Researcher: The site on the addiction module toxin RelE poses a mixed chemical problem: a strand with backbone groups to satisfy lies beside helices bearing both greasy and charged side chains. A nanobody has to suit them all at once.

The target is: MSFNINYTPFFEKEFKKLYKKHRSLKDDLNKLINQLAENPQAGESIGNDCYKIRMSISSKGKGKSGGARIITHVKFVNEKVFLVSIYDKSDISTIAEEQILIRLQNIK

The starting nanobody, numbered sequentially and not by an antibody scheme, is: EVQLVESGGGVVQPGGSLRLSCAASGFTSSIRTMYWYRQAAGIERELIASISLGGLTLYVDSVKGRFTISRDNSENTMYLQMNSLRAEDTGLYYCAKSEDPDGSSLNLRNKGNLVWGQGTLVTVSS

This is the structural model for those sequences.
């Protein structure tokens, strides 16, 4: 059973900003989408059926502390995973829970 | 309601290129993610590429690196540039959009209602 992977407007905006800096990001995201479709709960649980998953930014090279984080929200009944946020760990350490909750209000 | 019309199919030799177009008309403001599917003889339609309104893309492994999906939102048109074509790429190519109220899936695997175009035939033969 495979989940649909859905984007949100917030995620799209953040992805476009990062893609300008990191040419590999579309390929990196494609790999993650394939993983999430088969394992919708991948990553660290952060409550509210949300998960924080680590994604390497291949064009960065090493990928030690410079990888990306993606926040997901899983709608199990609908078999959907929503991409809520993406950020570069080197730019911010994490996204505030209040921001995540605001973004979830736009997910049906 | 949305209508989708594909064009650009044809006969090409292995290694060749084709560029498919999908023109959308009608209530186009409802369109978010658009998809290319293909159907070889005797096989179910398979998603091969998708593109979100904002330009996020997904490709299946069999076309990655050879096919490029793009869209021009001002003209309500989606494209599929197909390079390095192989015999196994032969099939009927369909443009689609989801009628799912969400409309935001990148990897939609025929789990929702889709609006389909009529298809454009691509034949790769020597």
């Amino acid at each position: 059973m495979s989940f649909n992977i859905n984007y949100t407007p917030f995620f799209e905006k953040e992805f476009k900003k990062l893609y300008k800096k990191h040419r590999s990001l579309k390929d990196d995201l494609n790999k993650l989408i394939n993983q999430l479709a088969e394992n919708p709960q991948a990553g660290e649980s952060i409550g509210n059926d949300c998960y924080k998953i680590r994604m390497s930014i291949s064009s960065k090279g090493k990928g030690k502390s410079g990888g990306a984080r993606i926040i997901t929200h899983v709608k199990f009944v609908n078999e959907k995973v929503f991409l809520v946020s993406i950020y570069d760990k080197s730019d911010i350490s994490t996204i505030a829970e209040e921001q995540i909750l605001i973004r979830l209000q736009n997910i049906k | 309601e949305v209508q989708l019309v594909e064009s650009g199919g044809g006969v090409v030799q292995p290694g060749g290129s084709l560029r498919l177009s999908c023109a959308a008309s009608g209530f186009t403001s409802s369109i978010r993610t658009m998809y290319w599917y293909r159907q070889a003889a005797g096989i179910e339609r398979e998603l091969i590429a998708s593109i979100s309104l904002g330009g996020l893309t997904l490709y299946v492994d069999s076309v990655k690196g050879r096919f490029t999906i793009s869209r021009d939102n001002s003209e309500n048109t989606m494209y599929l540039q197909m390079n390095s074509l192989r015999a196994e790429d032969t099939g009927l190519y369909y443009c689609a959009k989801s009628e799912d109220p969400d409309g935001s899936s990148l990897n939609l695997r025929n789990k929702g209602n889709l609006v389909w175009g009529q298809g454009t035939l691509v034949t790769v033969s020597s």

How do they meet?

Modeller: Every structure and binding verdict here is computed, not measured. The binder's CDR2 lies against target Tyr7 and the helices, while CDR3 follows the target strand from Asn4 to Tyr7 and reaches Lys80.

Researcher: How does D102I, in CDR3, affect the bound state?

Modeller: It is predicted to be greatly destabilised. Asp102 forms a salt bridge with target Lys80, hydrogen-bonds to Asn6 and rests against Phe82. Isoleucine cannot supply those polar interactions, which may be why no reliable pose emerges. The starting design stays.

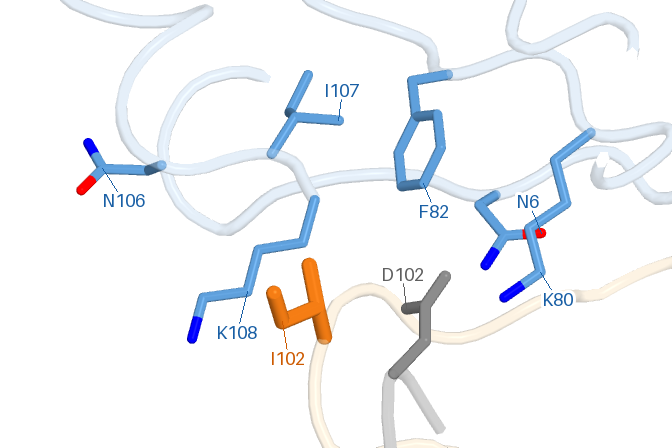
D102I near target Asn6, Lys80 and Phe82, with the old side chain gray, the new one orange and target residues blue. These views use one predicted model apiece and draw its polar contacts as dashes; the discussion ignores those that don't recur across predictions.

Researcher: Is the S104T variant a stronger or weaker binder?

Modeller: Stronger, by prediction, and it becomes the running best. This CDR3 residue keeps its hydrogen bond to target Asn6 and its contact with Tyr7, and now pairs with the Tyr7 backbone, although binder Asp102 loses its bond to target Asn6. Threonine's branching may favor a strand-like shape.

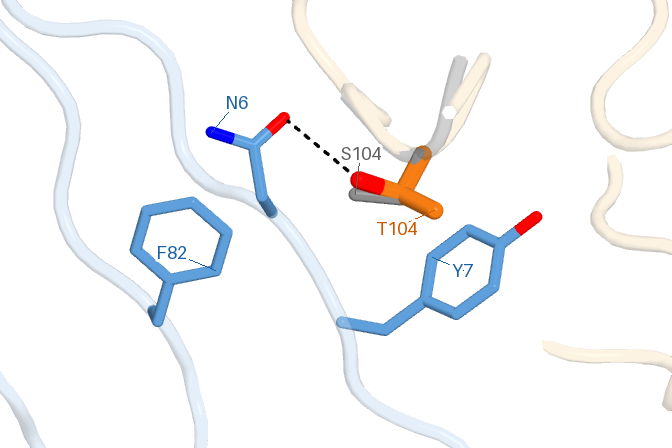
S104T with target Asn6, Tyr7 and Phe82.

Researcher: Does L56N, in CDR2, improve binding?

Modeller: No, predicted binding is far worse. Leu56 nestles among target Tyr7, Phe11, Glu12 and Phe15. The variant cannot be placed confidently, probably because a polar amide suits this largely aromatic patch poorly.

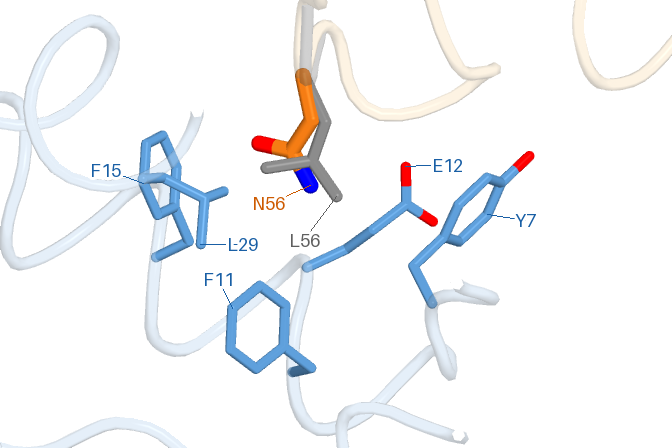
L56N laid onto the earlier pose, with target Tyr7, Phe11 and Phe15.

Researcher: Any binding penalty from G103Y, in CDR3?

Modeller: Yes, a predicted penalty. Glycine only grazes target Tyr7, whereas tyrosine hydrogen-bonds to Asn4, as does the backbone of binder Arg109. However, the salt bridge to target Lys80 disappears, along with CDR2 backbone bonds to target Lys26 and Asn30. Those losses seem to outweigh the gains.

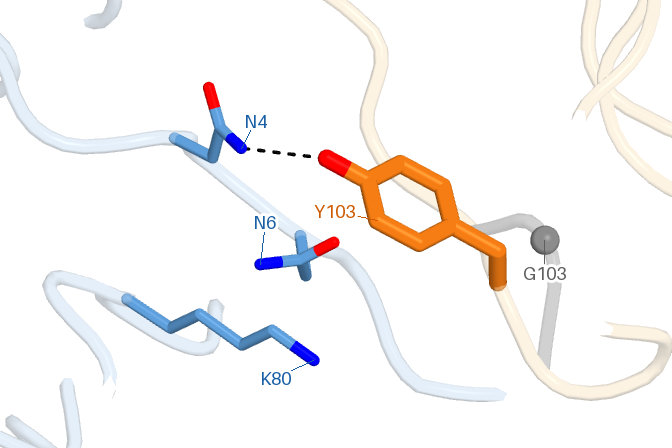
G103Y with target Asn4, Asn6 and Lys80.

Researcher: What do G55H, L58Y and R109M together do to the bound state?

Modeller: They sharply destabilise the modelled complex, leaving no trustworthy pose. In CDR2, Gly55 normally bonds through its backbone to target Lys26, and Leu58 lies against target Asn30 and Ile33. In CDR3, Arg109 bonds to target Ser2. No single mutation can be blamed.

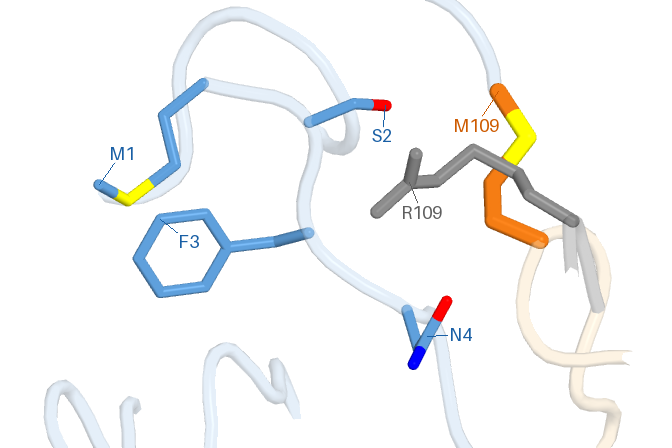
R109M with target Ser2, Phe3 and Asn4.

Researcher: Is a variant with L53Y, D102Y and N107Q stronger or weaker than the running best?

Modeller: Far weaker in the prediction, with its placement uncertain. Leu53 in CDR2 hardly meets the target, but binder Asp102 pairs with target Lys80, and binder Asn107 bonds to the target backbone at Phe3 and Ile5. Removing the charge or lengthening the amide could each contribute.

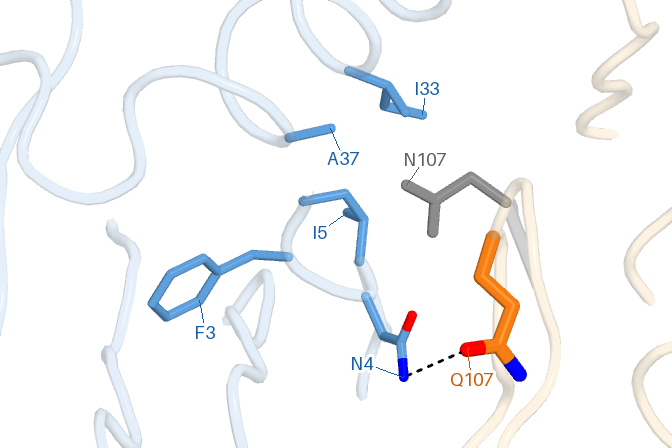
N107Q with target Phe3, Asn4, Ile5 and Ile33.

Researcher: Do S52W, T104Y and S105I improve binding?

Modeller: No, it is expected to be much worse, and no dependable pose appears. Ser52 in CDR2 bonds to target Glu12, while binder Thr104 and Ser105 hug the target strand. Larger side chains may crowd these close approaches.

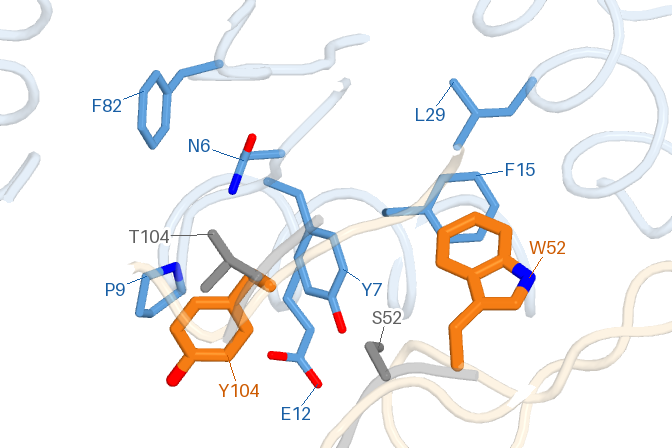
T104Y and S52W with target Asn6, Tyr7 and Glu12.

Researcher: Any penalty from L56I, L58Y and R109K?

Modeller: None; it's a predicted bonus, and all three join the running best. Ile56 keeps the aromatic patch. Tyr58 retains target Asn30 and Ile33 and reaches Asn34, adding a hydrogen bond. Lys109 still touches target Ser2 but no longer bonds to it. Elsewhere, binder Thr33 and Thr104 lose bonds to target Tyr7 and Asn6 respectively, and binder Leu106 shifts from target Tyr7 to Ile5. Tyrosine's reach plausibly helps, but this step does not isolate it.

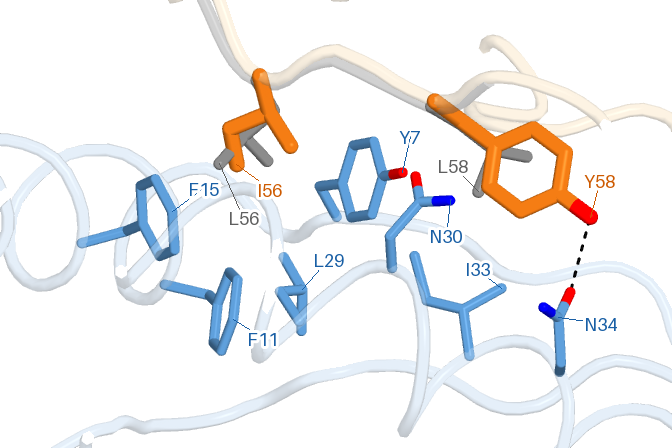
L56I and L58Y with target Phe11, Phe15, Asn30, Ile33 and Asn34.

Researcher: How would you characterise the impact of G54N, N107I and L108I?

Modeller: The computed bound state is strongly destabilised. Asn54 in CDR2 keeps the backbone bond to target Glu12. In CDR3, Ile107 gains contact with target Ile33 as binder Leu106 leaves target Ile5 and Ile33, and binder residue 108 loses its backbone bond to target Asn4. A poorer seating of CDR3 is one possible cause.

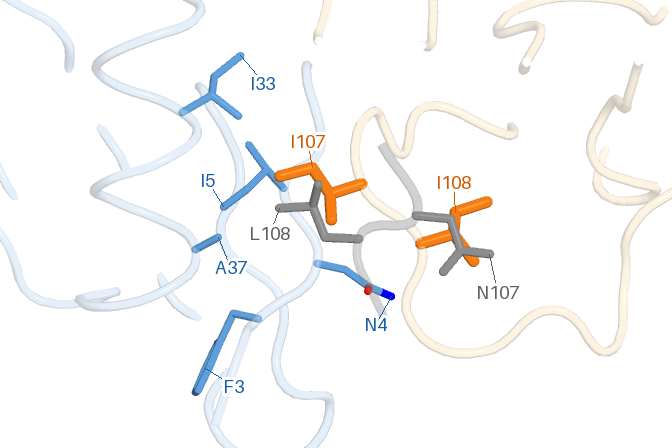
N107I and L108I with target Asn4, Ile5 and Ile33.

Researcher: Stronger or weaker with G54E, G55A and L106Y?

Modeller: Much weaker, as modelled. All three positions keep their backbone bonds, Glu54 adds a salt bridge to target Lys16, and Tyr106 adds contact with target Tyr7. The contacts don't explain this loss.

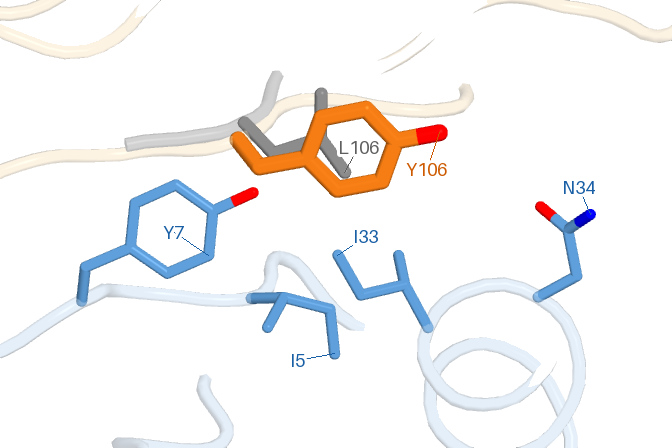
L106Y with target Ile5, Tyr7 and Ile33.

Researcher: Does T57K, in CDR2, improve binding?

Modeller: No, predicted binding falls steeply and the pose becomes uncertain. Thr57 only brushes target Lys26 and Asn30, so there is little contact to lose. Repulsion between the new lysine and target Lys26 is a possibility.

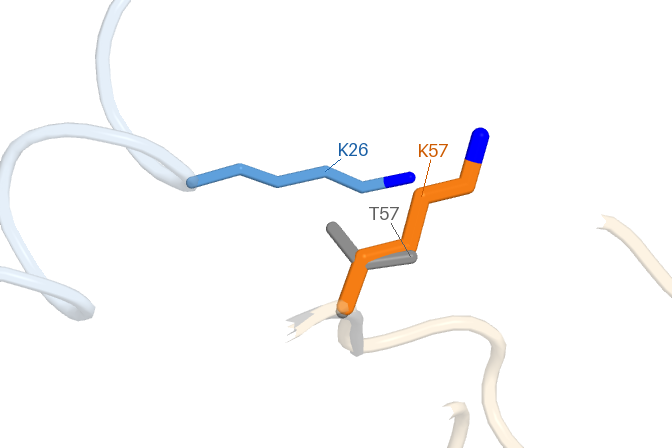
T57K laid onto the earlier pose, with target Lys26.

Researcher: Any penalty from L53Y, L106Q and L108Q?

Modeller: Yes, a heavy predicted one, with no settled pose. Binder Leu53 is peripheral, Leu108 bonds through its backbone to target Asn4, and binder Leu106 sits against target Ile5 and Ile33. Glutamine may suit that greasy surface badly, though the mutations' effects cannot be separated.

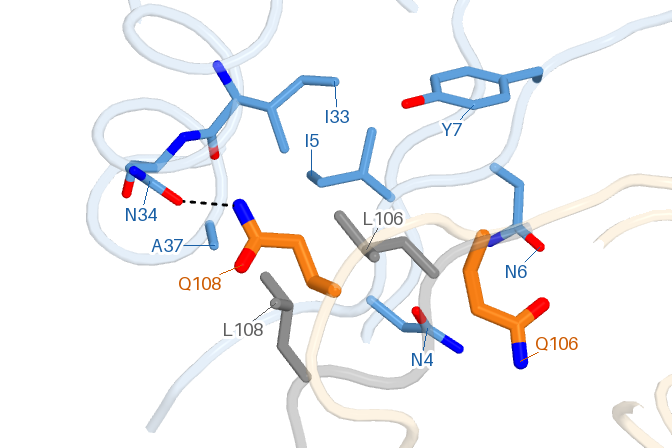
L106Q and L108Q with target Asn4, Ile5 and Ile33.

Researcher: What does S105R do to the bound state?

Modeller: It is predicted to destabilise it severely. In the running best, Ser105 bonds to the target backbone at Ile5 and Tyr7 and lies against Asn6. Arginine yields no credible pose, perhaps because it is too long for this snug position.

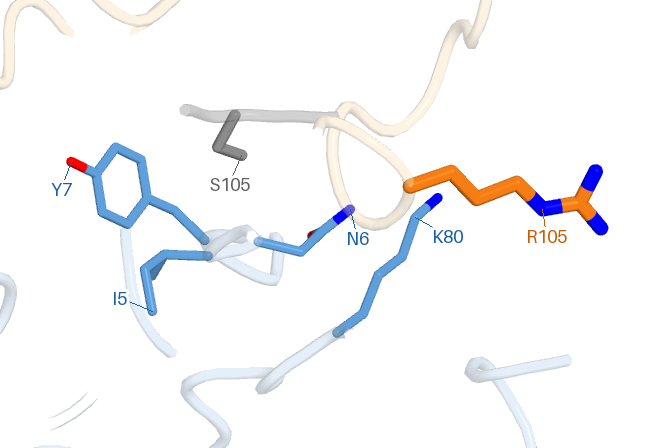
S105R laid onto the earlier pose, with target Ile5, Asn6, Tyr7 and Lys80.

Researcher: Is Y58Q stronger or weaker than the running best?

Modeller: Far weaker, by prediction. Glutamine still bonds to target Asn34 and touches Ile33, but loses the ring's packing against Asn30 and Asn34. Despite some bonds regained elsewhere, this suggests that covering the helix matters beyond the hydrogen bond alone.

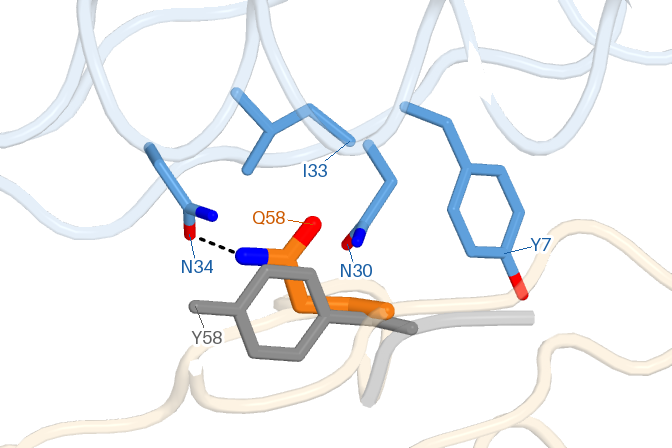
Y58Q with target Asn30, Ile33 and Asn34.

Researcher: Do I56W, D102N and K109V improve binding?

Modeller: No, computed binding is far worse, without a reliable pose. This step enlarges the residue in the aromatic patch, removes the charge facing target Lys80 and shortens the side chain at target Ser2. Any of these might contribute.

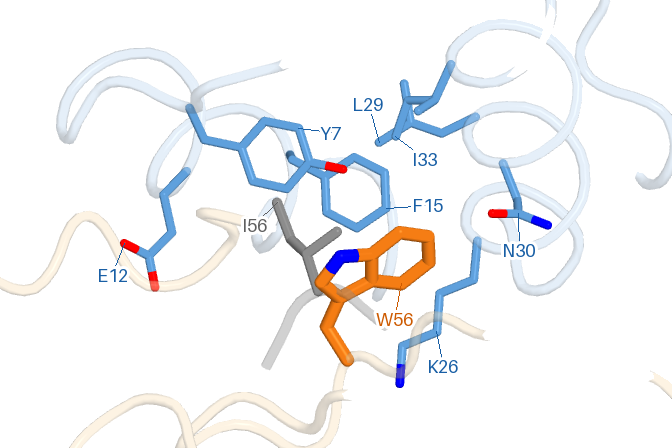
I56W with target Tyr7, Glu12, Phe15 and Leu29.

Researcher: Any penalty from I56M?

Modeller: Yes, a large one is predicted. Methionine meets target Tyr7, Phe11, Glu12 and Phe15 just as isoleucine does, but binder Gly54 loses its backbone bond to target Glu12. A longer, more flexible chain may seat CDR2 less well than a branched one.

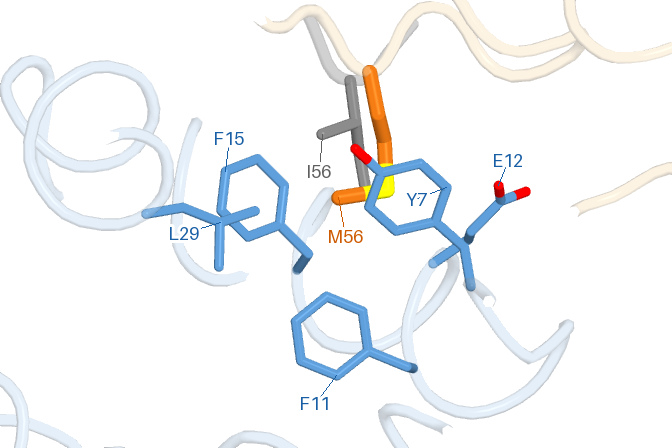
I56M with target Tyr7, Phe11, Glu12 and Phe15.

Researcher: How does S52R affect the bound state?

Modeller: The modelled complex is greatly destabilised and its geometry unclear. Ser52 tucks against target Tyr7 and bonds to Glu12. Arginine could in principle pair with that glutamate, but probably lacks room.

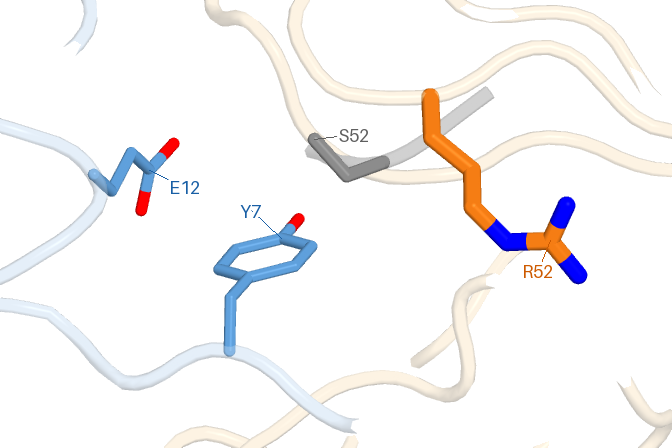
S52R with target Tyr7 and Glu12.

Researcher: Is I56W alone stronger or weaker?

Modeller: Far weaker in the prediction, again with no convincing placement. Tryptophan is therefore damaging without its earlier companions, presumably because it overfills the space isoleucine occupies among the target's aromatic rings.

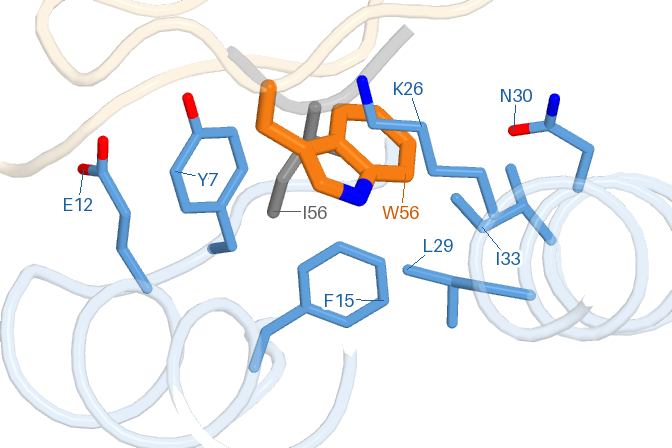
I56W with target Tyr7, Glu12, Phe15 and Leu29.

Researcher: Does L106A improve binding?

Modeller: Yes, predicted binding improves greatly, making this the running best. Alanine gives up leucine's packing against target Ile5 and Ile33, keeps the backbone pairing with Ile5 and touches Tyr7. Binder Thr104 gains a bond to the target backbone at Tyr7, and binder Asn107 regains its bonds at target Phe3 and Ile5. The smaller side chain seems to let CDR3 settle along the strand.

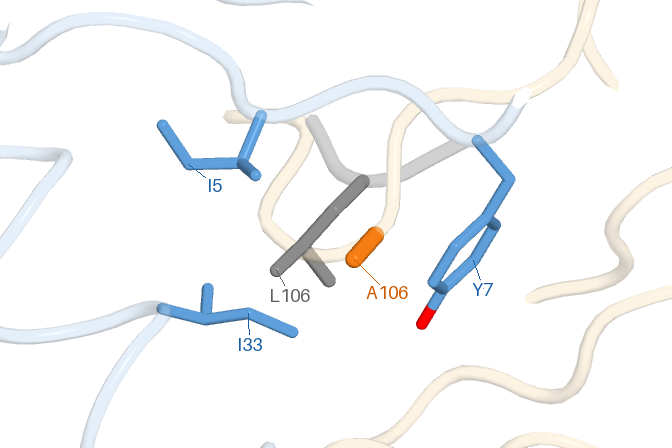
L106A with target Ile5, Tyr7 and Ile33.

Researcher: Which design is best overall?

Modeller: The one carrying L56I, L58Y, S104T, L106A and R109K. Its interface is confidently modelled, and it is predicted to bind far better than the start.

Its sequence is: EVQLVESGGGVVQPGGSLRLSCAASGFTSSIRTMYWYRQAAGIERELIASISLGGITYYVDSVKGRFTISRDNSENTMYLQMNSLRAEDTGLYYCAKSEDPDGTSANLKNKGNLVWGQGTLVTVSS

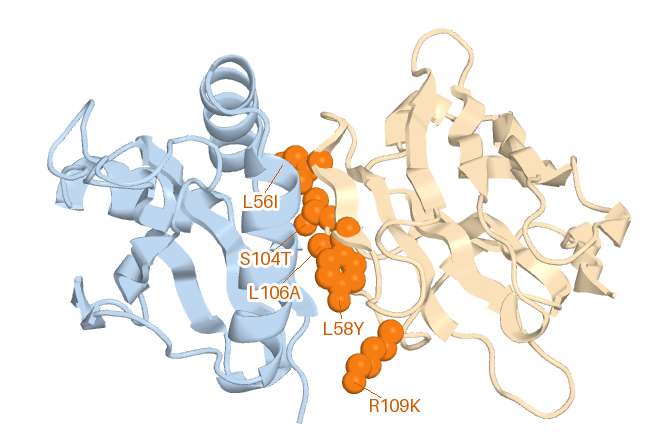
The final complex, with the target pale blue, the binder pale orange and side chains that differ from the start as orange spheres.

Researcher: What does this target want from a binder?

Modeller: In CDR2, the predictions favor a branched aliphatic residue at 56 for the aromatic patch, tyrosine at 58 along the helix, and a small hydrogen-bonding serine at 52 facing target Glu12. In CDR3, they favor aspartate at 102 opposite target Lys80, followed by the binder's compact Thr104, Ser105, Ala106 and Asn107, which hydrogen-bond along the target strand.

They disfavor arginine at binder positions 52 and 105, lysine at 57, tyrosine at 103, and polar, flexible or oversized replacements at 56. Added side-chain contact is no guarantee of better predicted binding; along this strand, leaving room for bonds to the backbone appears to matter more.